Mutational analysis of a minibinder against a PAAR domain-containing protein

The site on this PAAR domain-containing protein from Oxalobacteraceae posed a mixed chemical problem: nonpolar side chains, charged groups and exposed backbone lay across loops, strands and a helix, and a 74-residue minibinder had to accommodate them together. All structures and effects described here were computed, and none was measured experimentally.

Target sequence: MMYNGVEVTHPDAIRAIEESQRIAALPIISSHSLVTLGSLTKRGGVVHTATSRTTTSDGIEFALVGDEVRYANGEIAYITSGAGFAMTTKGKSYAIEGSHVSNGDVIEKSRHSKHAVIDIREGMPPVPGFLQEGYEPTATQKA

Starting binder sequence: MKRYMKSLGVTDEDYKYFLELFRKMRKNGQLPPDRAMSDMEIDEEDDDIPFSRKMIPYIAIFMLILEKKKKKNQ

Modelled complex:
Amino acid sequence: MMYNGVEVTHPDAIRAIEESQRIAALPIISSHSLVTLGSLTKRGGVVHTATSRTTTSDGIEFALVGDEVRYANGEIAYITSGAGFAMTTKGKSYAIEGSHVSNGDVIEKSRHSKHAVIDIREGMPPVPGFLQEGYEPTATQKA
Amino acid sequence: MKRYMKSLGVTDEDYKYFLELFRKMRKNGQLPPDRAMSDMEIDEEDDDIPFSRKMIPYIAIFMLILEKKKKKNQ
Repeated sequence: MMYNGVEVTHPDAIRAIEESQRIAALPIISSHSLVTLGSLTKRGGVVHTATSRTTTSDGIEFALVGDEVRYANGEIAYITSGAGFAMTTKGKSYAIEGSHVSNGDVIEKSRHSKHAVIDIREGMPPVPGFLQEGYEPTATQKA
Repeated sequence: MKRYMKSLGVTDEDYKYFLELFRKMRKNGQLPPDRAMSDMEIDEEDDDIPFSRKMIPYIAIFMLILEKKKKKNQ
């Protein structure tokens, strides 16, 4: 088969590409933007650190579980849930809209909403650890 | 990504080969659609690129390429 201008002939590679295309056609149930430095929480906190070493095209860094949220009153809290196994780096999940904060707050709106988005699709297995506090990404998930 | 690939038995040398392939495919628009990863800028000096669940089928393809390469060297 031809895929992005490359001929692919291995049967397992063809099946993987076809499965990826089938998944991409499934209806989206929900979409969750990745959270960046400067993103806002429901109670007025601001994401203060971002440690992923990945950025938007404008150079604003994406945050991970464990990054700081800071408040005008001087409170410091930490992001405690994220995308789970859907997306990780440096042994931590990416923070997303809906991520919990250690003080009971929730990240409400990414500074770059509708850019860098995790889609949850109908008919797919649950994402391990998705928006689950205390999830530790494993190096391996059962295939 | 690095932790995931290492858990599959990928050596540091083979992981460097994977990174080279990943960056080349990304530059050429040959990676699968991924609304999260395709909108990211990834530091080229960082060897620990993001892992996305959507990359698993393509990692499997890489493992097949690597297996074939090792057989040619026998």

Each round introduced mutations into the best binder so far, the incumbent, and was judged against it. Mutations were carried forward only where stated.

Round 1. R35T and F51A altered the binder's long loop. Arg35 had formed a backbone hydrogen bond with target Val117 and a salt bridge with Asp119, while Phe51 lay against target Phe85 and paired its backbone with Thr88. The combination was predicted to be severely damaging. No reliable binding arrangement emerged, perhaps because one or both side chains had anchored the loop.

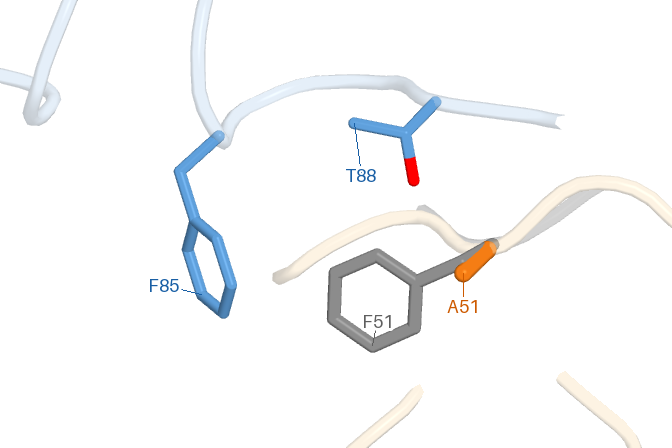
Binder mutation F51A beside target Phe85 and Thr88, with the old side chain gray, the new one orange and target residues blue. Each close-up shows one of several predicted models, with close polar atoms joined by dashes; only those that persist from model to model count as bonds in the text.

Round 2. E41K and D48E changed loop residues that hydrogen-bonded to target Thr55 and to target Thr89 and Lys90, respectively. They were predicted to be tolerated, without gain. Binder Lys41 kept the backbone pairing and reached target Ser57, whereas Glu48 still touched target Lys90 but lost the bonds made by its own backbone. Gains and losses may have cancelled.

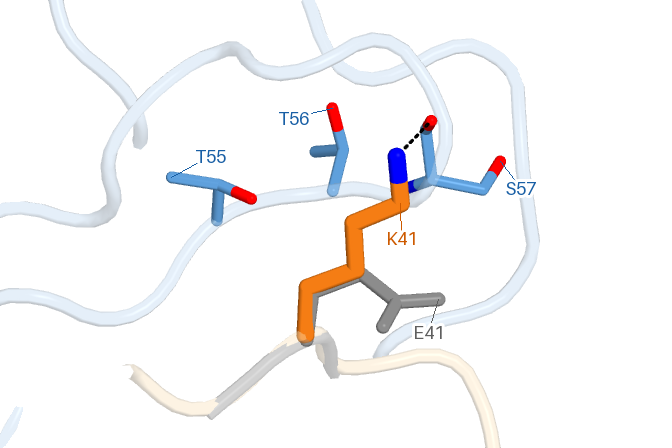
Binder mutation E41K with target Thr55, Thr56 and Ser57.

Round 3. R53M and L64Q fell in the binder's third helix, where Arg53 had contacted target Phe85, Ala86 and Val127, and Leu64 target His10. Predicted to be advantageous, the pair entered the incumbent. Both new residues kept those partners, and the helix gained contacts with target Asn4 and Ile17. Methionine plausibly suited its nonpolar surroundings better than charged arginine, although neither mutation was tested alone.

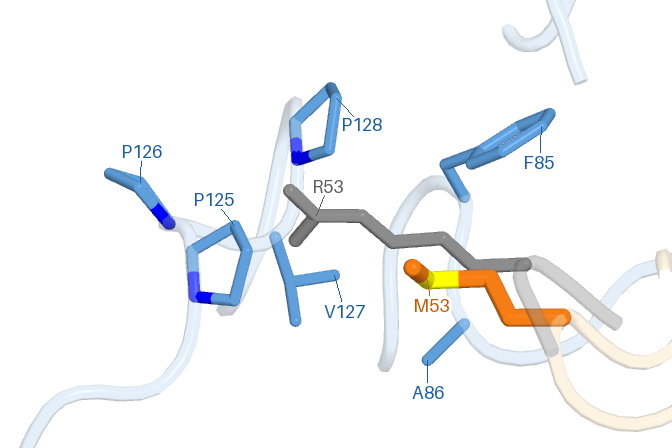
Binder mutation R53M with target Phe85, Ala86 and Val127.

Round 4. D43N neutralized a binder residue salt-bridged to target Arg53, and F51Y added a hydroxyl to the ring resting on target Phe85. The predicted effect was severely damaging. Asn43 scarcely reached its partner; Tyr51 kept its contacts, but binder Met53 lost target Val127 and binder Ile56 lost target Phe85. The hydroxyl may have disturbed this nonpolar cluster, though its effect was not isolated.

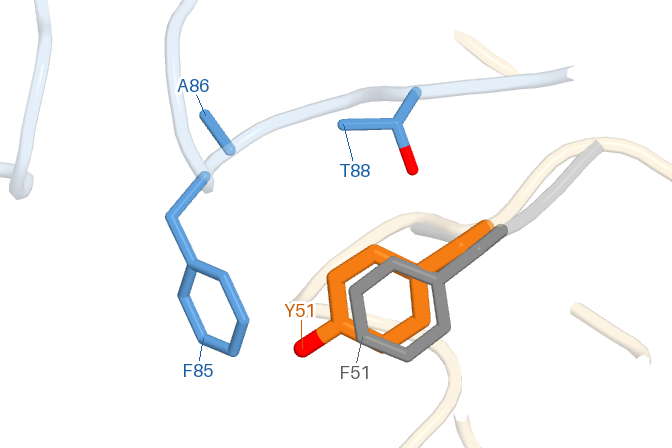
Binder mutation F51Y with target Phe85, Ala86 and Thr88.

Round 5. D39R replaced a loop residue lying against target Ala116, and Y58N a helix residue that touched target Tyr3 and hydrogen-bonded to Asn4. The result was predicted to be neutral. Binder Arg39 added contact with target His115, Asn58 had no lasting partner, and binder Ala36 lost its backbone bond to target Val117. Either the new contact compensated or the lost ones mattered little.

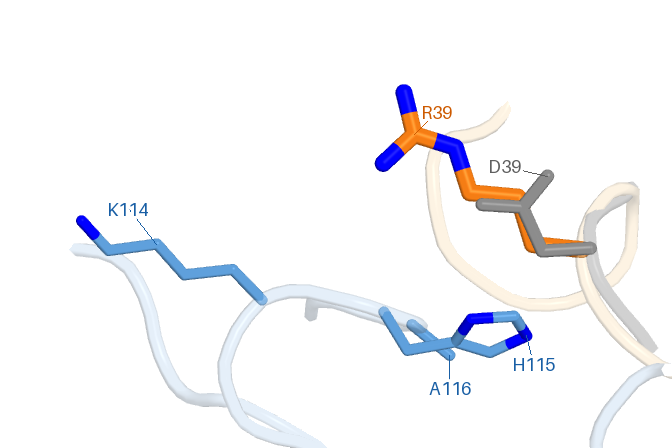
Binder mutation D39R with target Lys114, His115 and Ala116.

Round 6. A36D and D46E were made in the loop. Binder Ala36 had touched target Met87 and paired with the Val117 backbone, while Asp46 formed salt bridges with target Arg53 and Lys90. Together they were predicted to be damaging. Glu46 preserved the bridges, but Asp36 only grazed the target, suggesting that a carboxylate fitted poorly beside the nonpolar Met87.

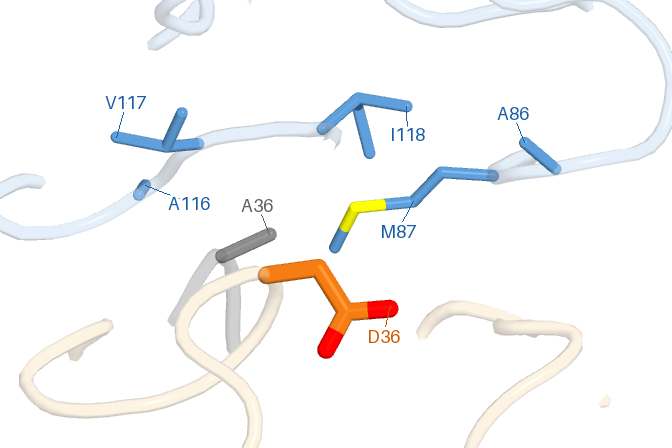
Binder mutation A36D with target Met87, Ala116, Val117 and Ile118.

Round 7. P50N replaced a loop proline seated against target Thr54 and Tyr94, and K68Y a helix lysine that only brushed target Thr9. This variant was predicted to be highly damaging, and it could not be placed on the target with confidence. Loss of the proline's rigidity and nonpolar surface was a plausible cause, although the new tyrosine could have contributed.

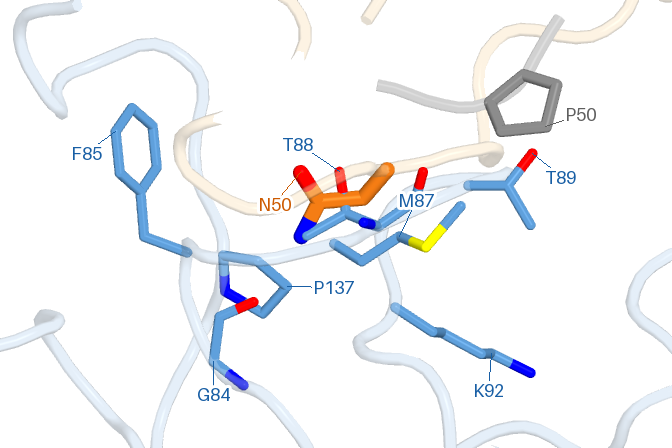
Binder mutation P50N, with the variant superimposed on the earlier design's pose, near target Phe85, Met87, Thr88 and Thr89.

Round 8. L31F enlarged a loop residue with no persistent target contact, and I56V shortened a helix residue touching target Phe85. A damaging effect was predicted. Neither new side chain engaged the target steadily, and binder Arg35 lost its backbone bond to target Val117. Valine was probably too short to reach Phe85, while the bulkier Phe31 may have shifted the binder's loop.

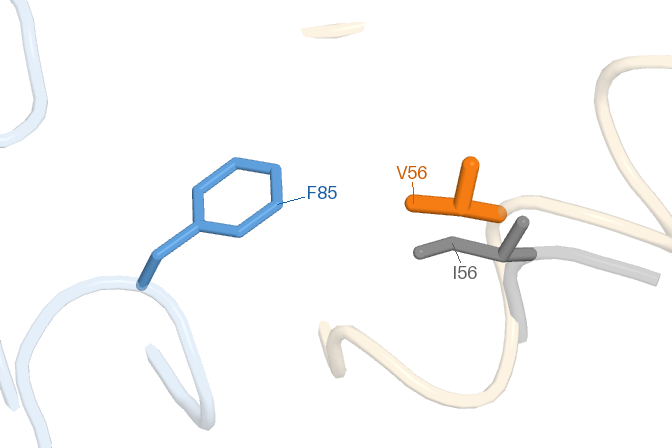
Binder mutation I56V near target Phe85, with the old binder superimposed on the new pose.

Round 9. Y4V changed a first-helix residue that grazed target Gln141, and I61V trimmed a third-helix residue contacting target Tyr3, Val8 and Ile17. The mutations were predicted to be advantageous and were kept. Binder Val4 remained peripheral, while Val61 settled against target Tyr3, Val6 and Val8. The smaller side chain may have fitted these strand residues more closely, but the credit could not be divided.

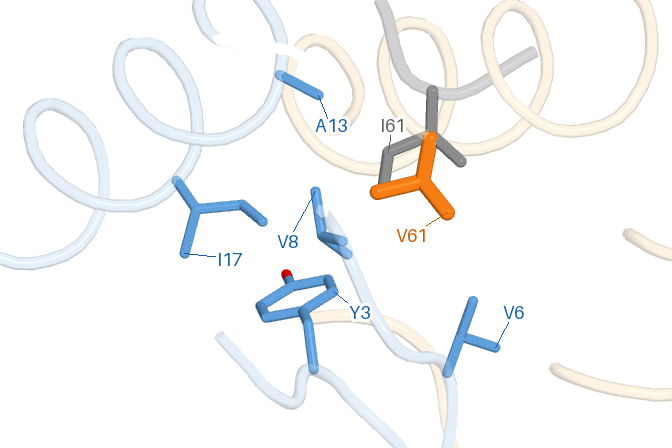
Binder mutation I61V with target Tyr3, Val6, Val8 and Ile17.

Round 10. P57I and E67L altered the third helix, where binder Pro57 met target Tyr3, Ile17 and Ser20, and Glu67 lay at the margin of target His10. They were predicted to be strongly damaging. The new residues had the same partners, although binder Asp48 and Tyr58 lost some contacts. These modest changes did not readily explain so large an effect; proline may have set the local helix geometry.

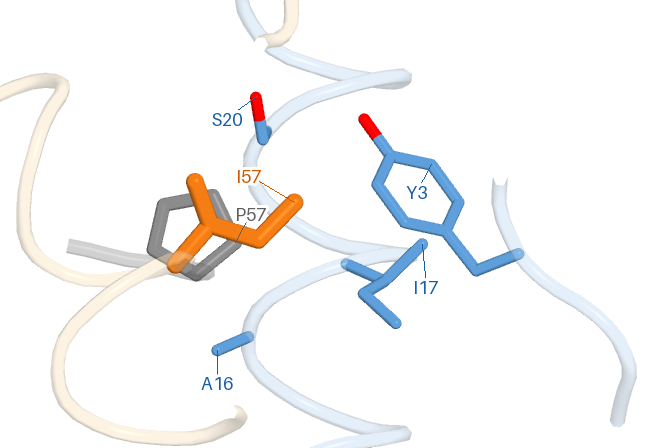
Binder mutation P57I with target Tyr3, Ala16, Ile17 and Ser20.

Round 11. T11S changed a loop residue lacking a stable target partner, and Y58V removed the ring that contacted target Tyr3 and Asn4. The variant was predicted to be advantageous and became the incumbent. Binder Ser11 stayed unengaged and Val58 only skimmed target Tyr3, so contacts did not account for the gain. As in round 5, the tyrosine appeared dispensable.

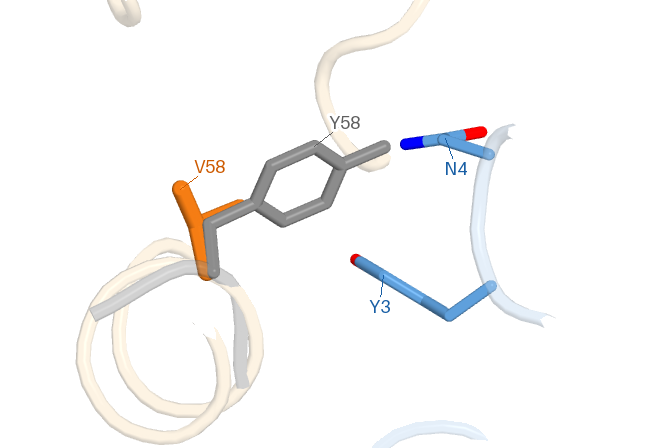
Binder mutation Y58V with target Tyr3 and Asn4.

Round 12. D43P and D46E replaced the binder aspartates salt-bridged to target Arg53, the latter also to target Lys90. The pair was predicted to be tolerated, leaving the incumbent in place. Pro43 made only glancing contact, whereas Glu46 maintained its bridges. The charge at position 43 thus seemed expendable, which pointed toward F51Y in round 4; tolerance of Glu46 likewise implicated A36D in round 6.

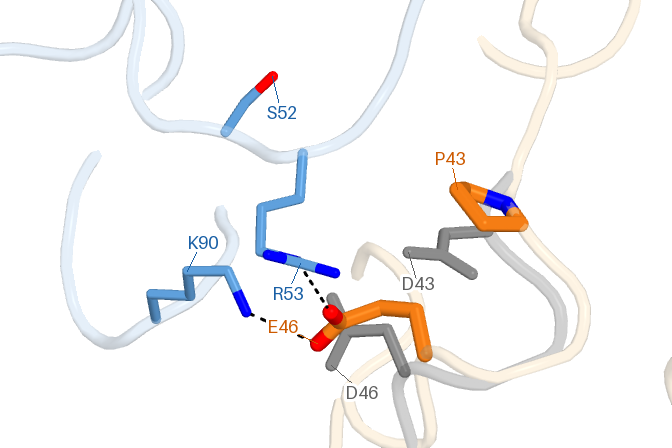
Binder mutations D46E and D43P with target Ser52, Arg53 and Lys90.

Round 13. F51L exchanged the ring lying on target Phe85 for an aliphatic group, and V61M lengthened the residue facing target Tyr3, Val6 and Val8. The change was predicted to be damaging. Binder Leu51 retained the backbone bond to target Thr88 but lost Phe85, and Met61 lost target Val8. At either position, shape may have mattered beyond nonpolar character alone.

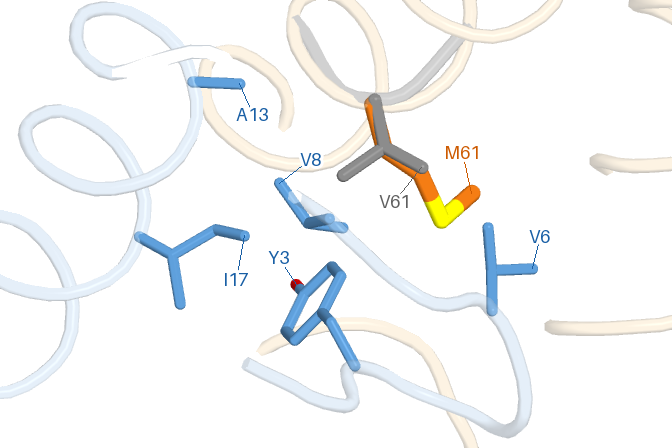
Binder mutation V61M with target Tyr3, Val6 and Val8.

Round 14. L8N and F62W affected residues of the first and third helices, neither in steady contact with the target. They were predicted to be damaging. Binder Asn8 just reached target Gln141, Trp62 found no partner, and binder Asp39 no longer rested against target Ala116. The contacts explained little; the binder's internal packing may have been disturbed.

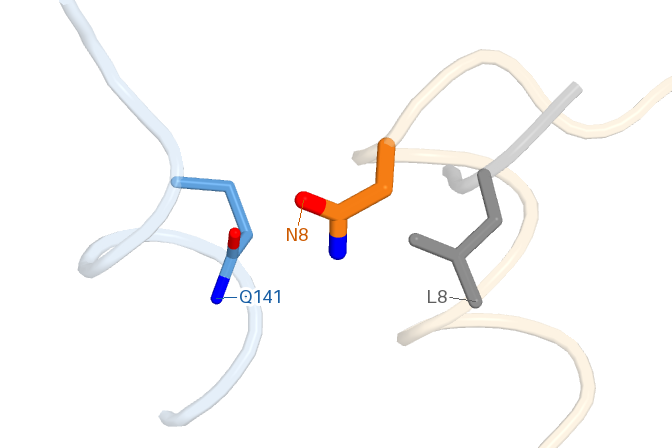
Binder mutation L8N with target Gln141.

Round 15. D39I replaced an aspartate hydrogen-bonded to the backbone of target Ala116, and F51S removed the ring adjoining target Phe85. A severely damaging outcome was predicted. Binder Ile39 lay against target His115 and Ala116 without that bond, and Ser51 kept only its backbone pairing with target Thr88. Since position 39 had accepted arginine, the missing ring was the likelier cause.

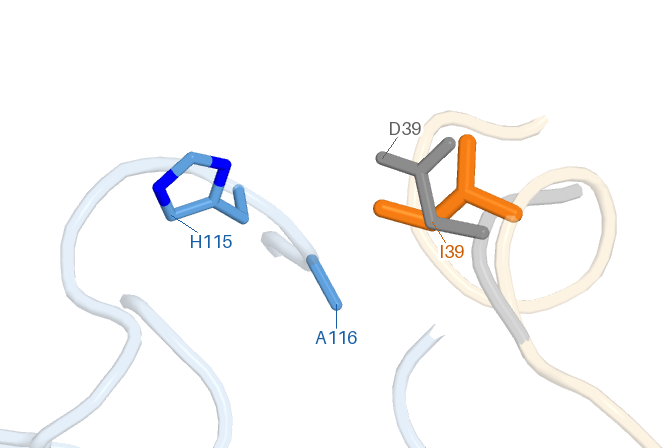
Binder mutation D39I with target His115 and Ala116.

Round 16. M37S shortened a loop residue touching target Met87, and D46T removed the carboxylate paired with target Arg53 and Lys90. This combination was predicted to be damaging. Binder Ser37 hardly reached its partner, Thr46 had none, and binder Asp39 disengaged from target Ala116. Lost nonpolar contact, lost charge pairing or both could have loosened the loop.

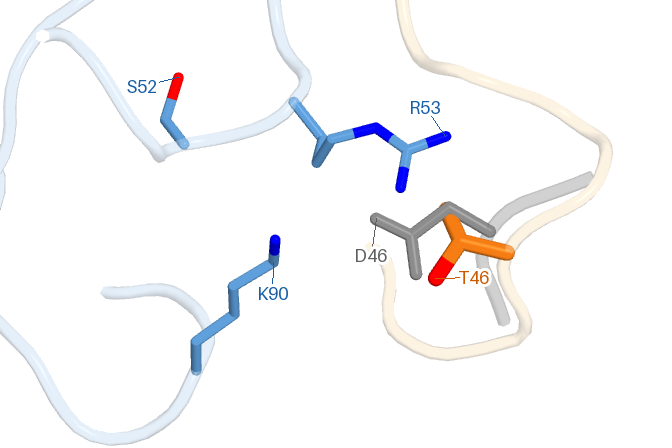
Binder mutation D46T with target Ser52, Arg53 and Lys90.

The best design overall was the incumbent from round 11, carrying Y4V, T11S, R53M, Y58V, I61V and L64Q. It was predicted to be far better than the starting binder, and its interface was modelled with confidence.

Final binder sequence: MKRVMKSLGVSDEDYKYFLELFRKMRKNGQLPPDRAMSDMEIDEEDDDIPFSMKMIPVIAVFMQILEKKKKKNQ

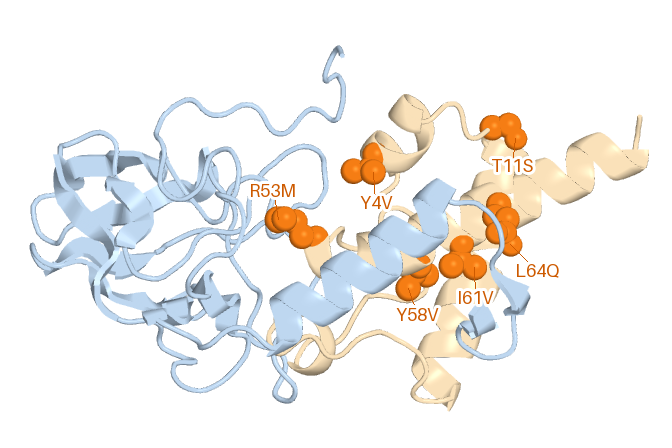
The final complex, with the target pale blue, the binder pale orange and side chains differing from the start as orange spheres.

Because mutations came in pairs, preferences at single positions remained inferences. The predictions favored a binder loop that paired its backbone with target Thr55, Thr88 and Val117 and supplied nonpolar side chains: Ala36 and Met37 against target Met87, Pro50 and the unvaried Met40 against target Thr54 and Tyr94, and especially Phe51 against target Phe85. They also favored an acid of either length at binder position 46, facing target Arg53 and Lys90. In the binder's third helix, they favored Met53 beside target Phe85 and Val127, isoleucine at 56, Pro57 against target Ile17, a compact Val61 on the target's strand residues, and Gln64 hydrogen-bonded to the backbone around target Thr9. Binder positions 39, 41, 43, 48 and 58 appeared more permissive. The predictions argued against replacing binder Phe51, Pro50 or Pro57, placing an acid at position 36, stripping both the methionine at 37 and the charge at 46, or assuming that residues outside the interface could be changed freely.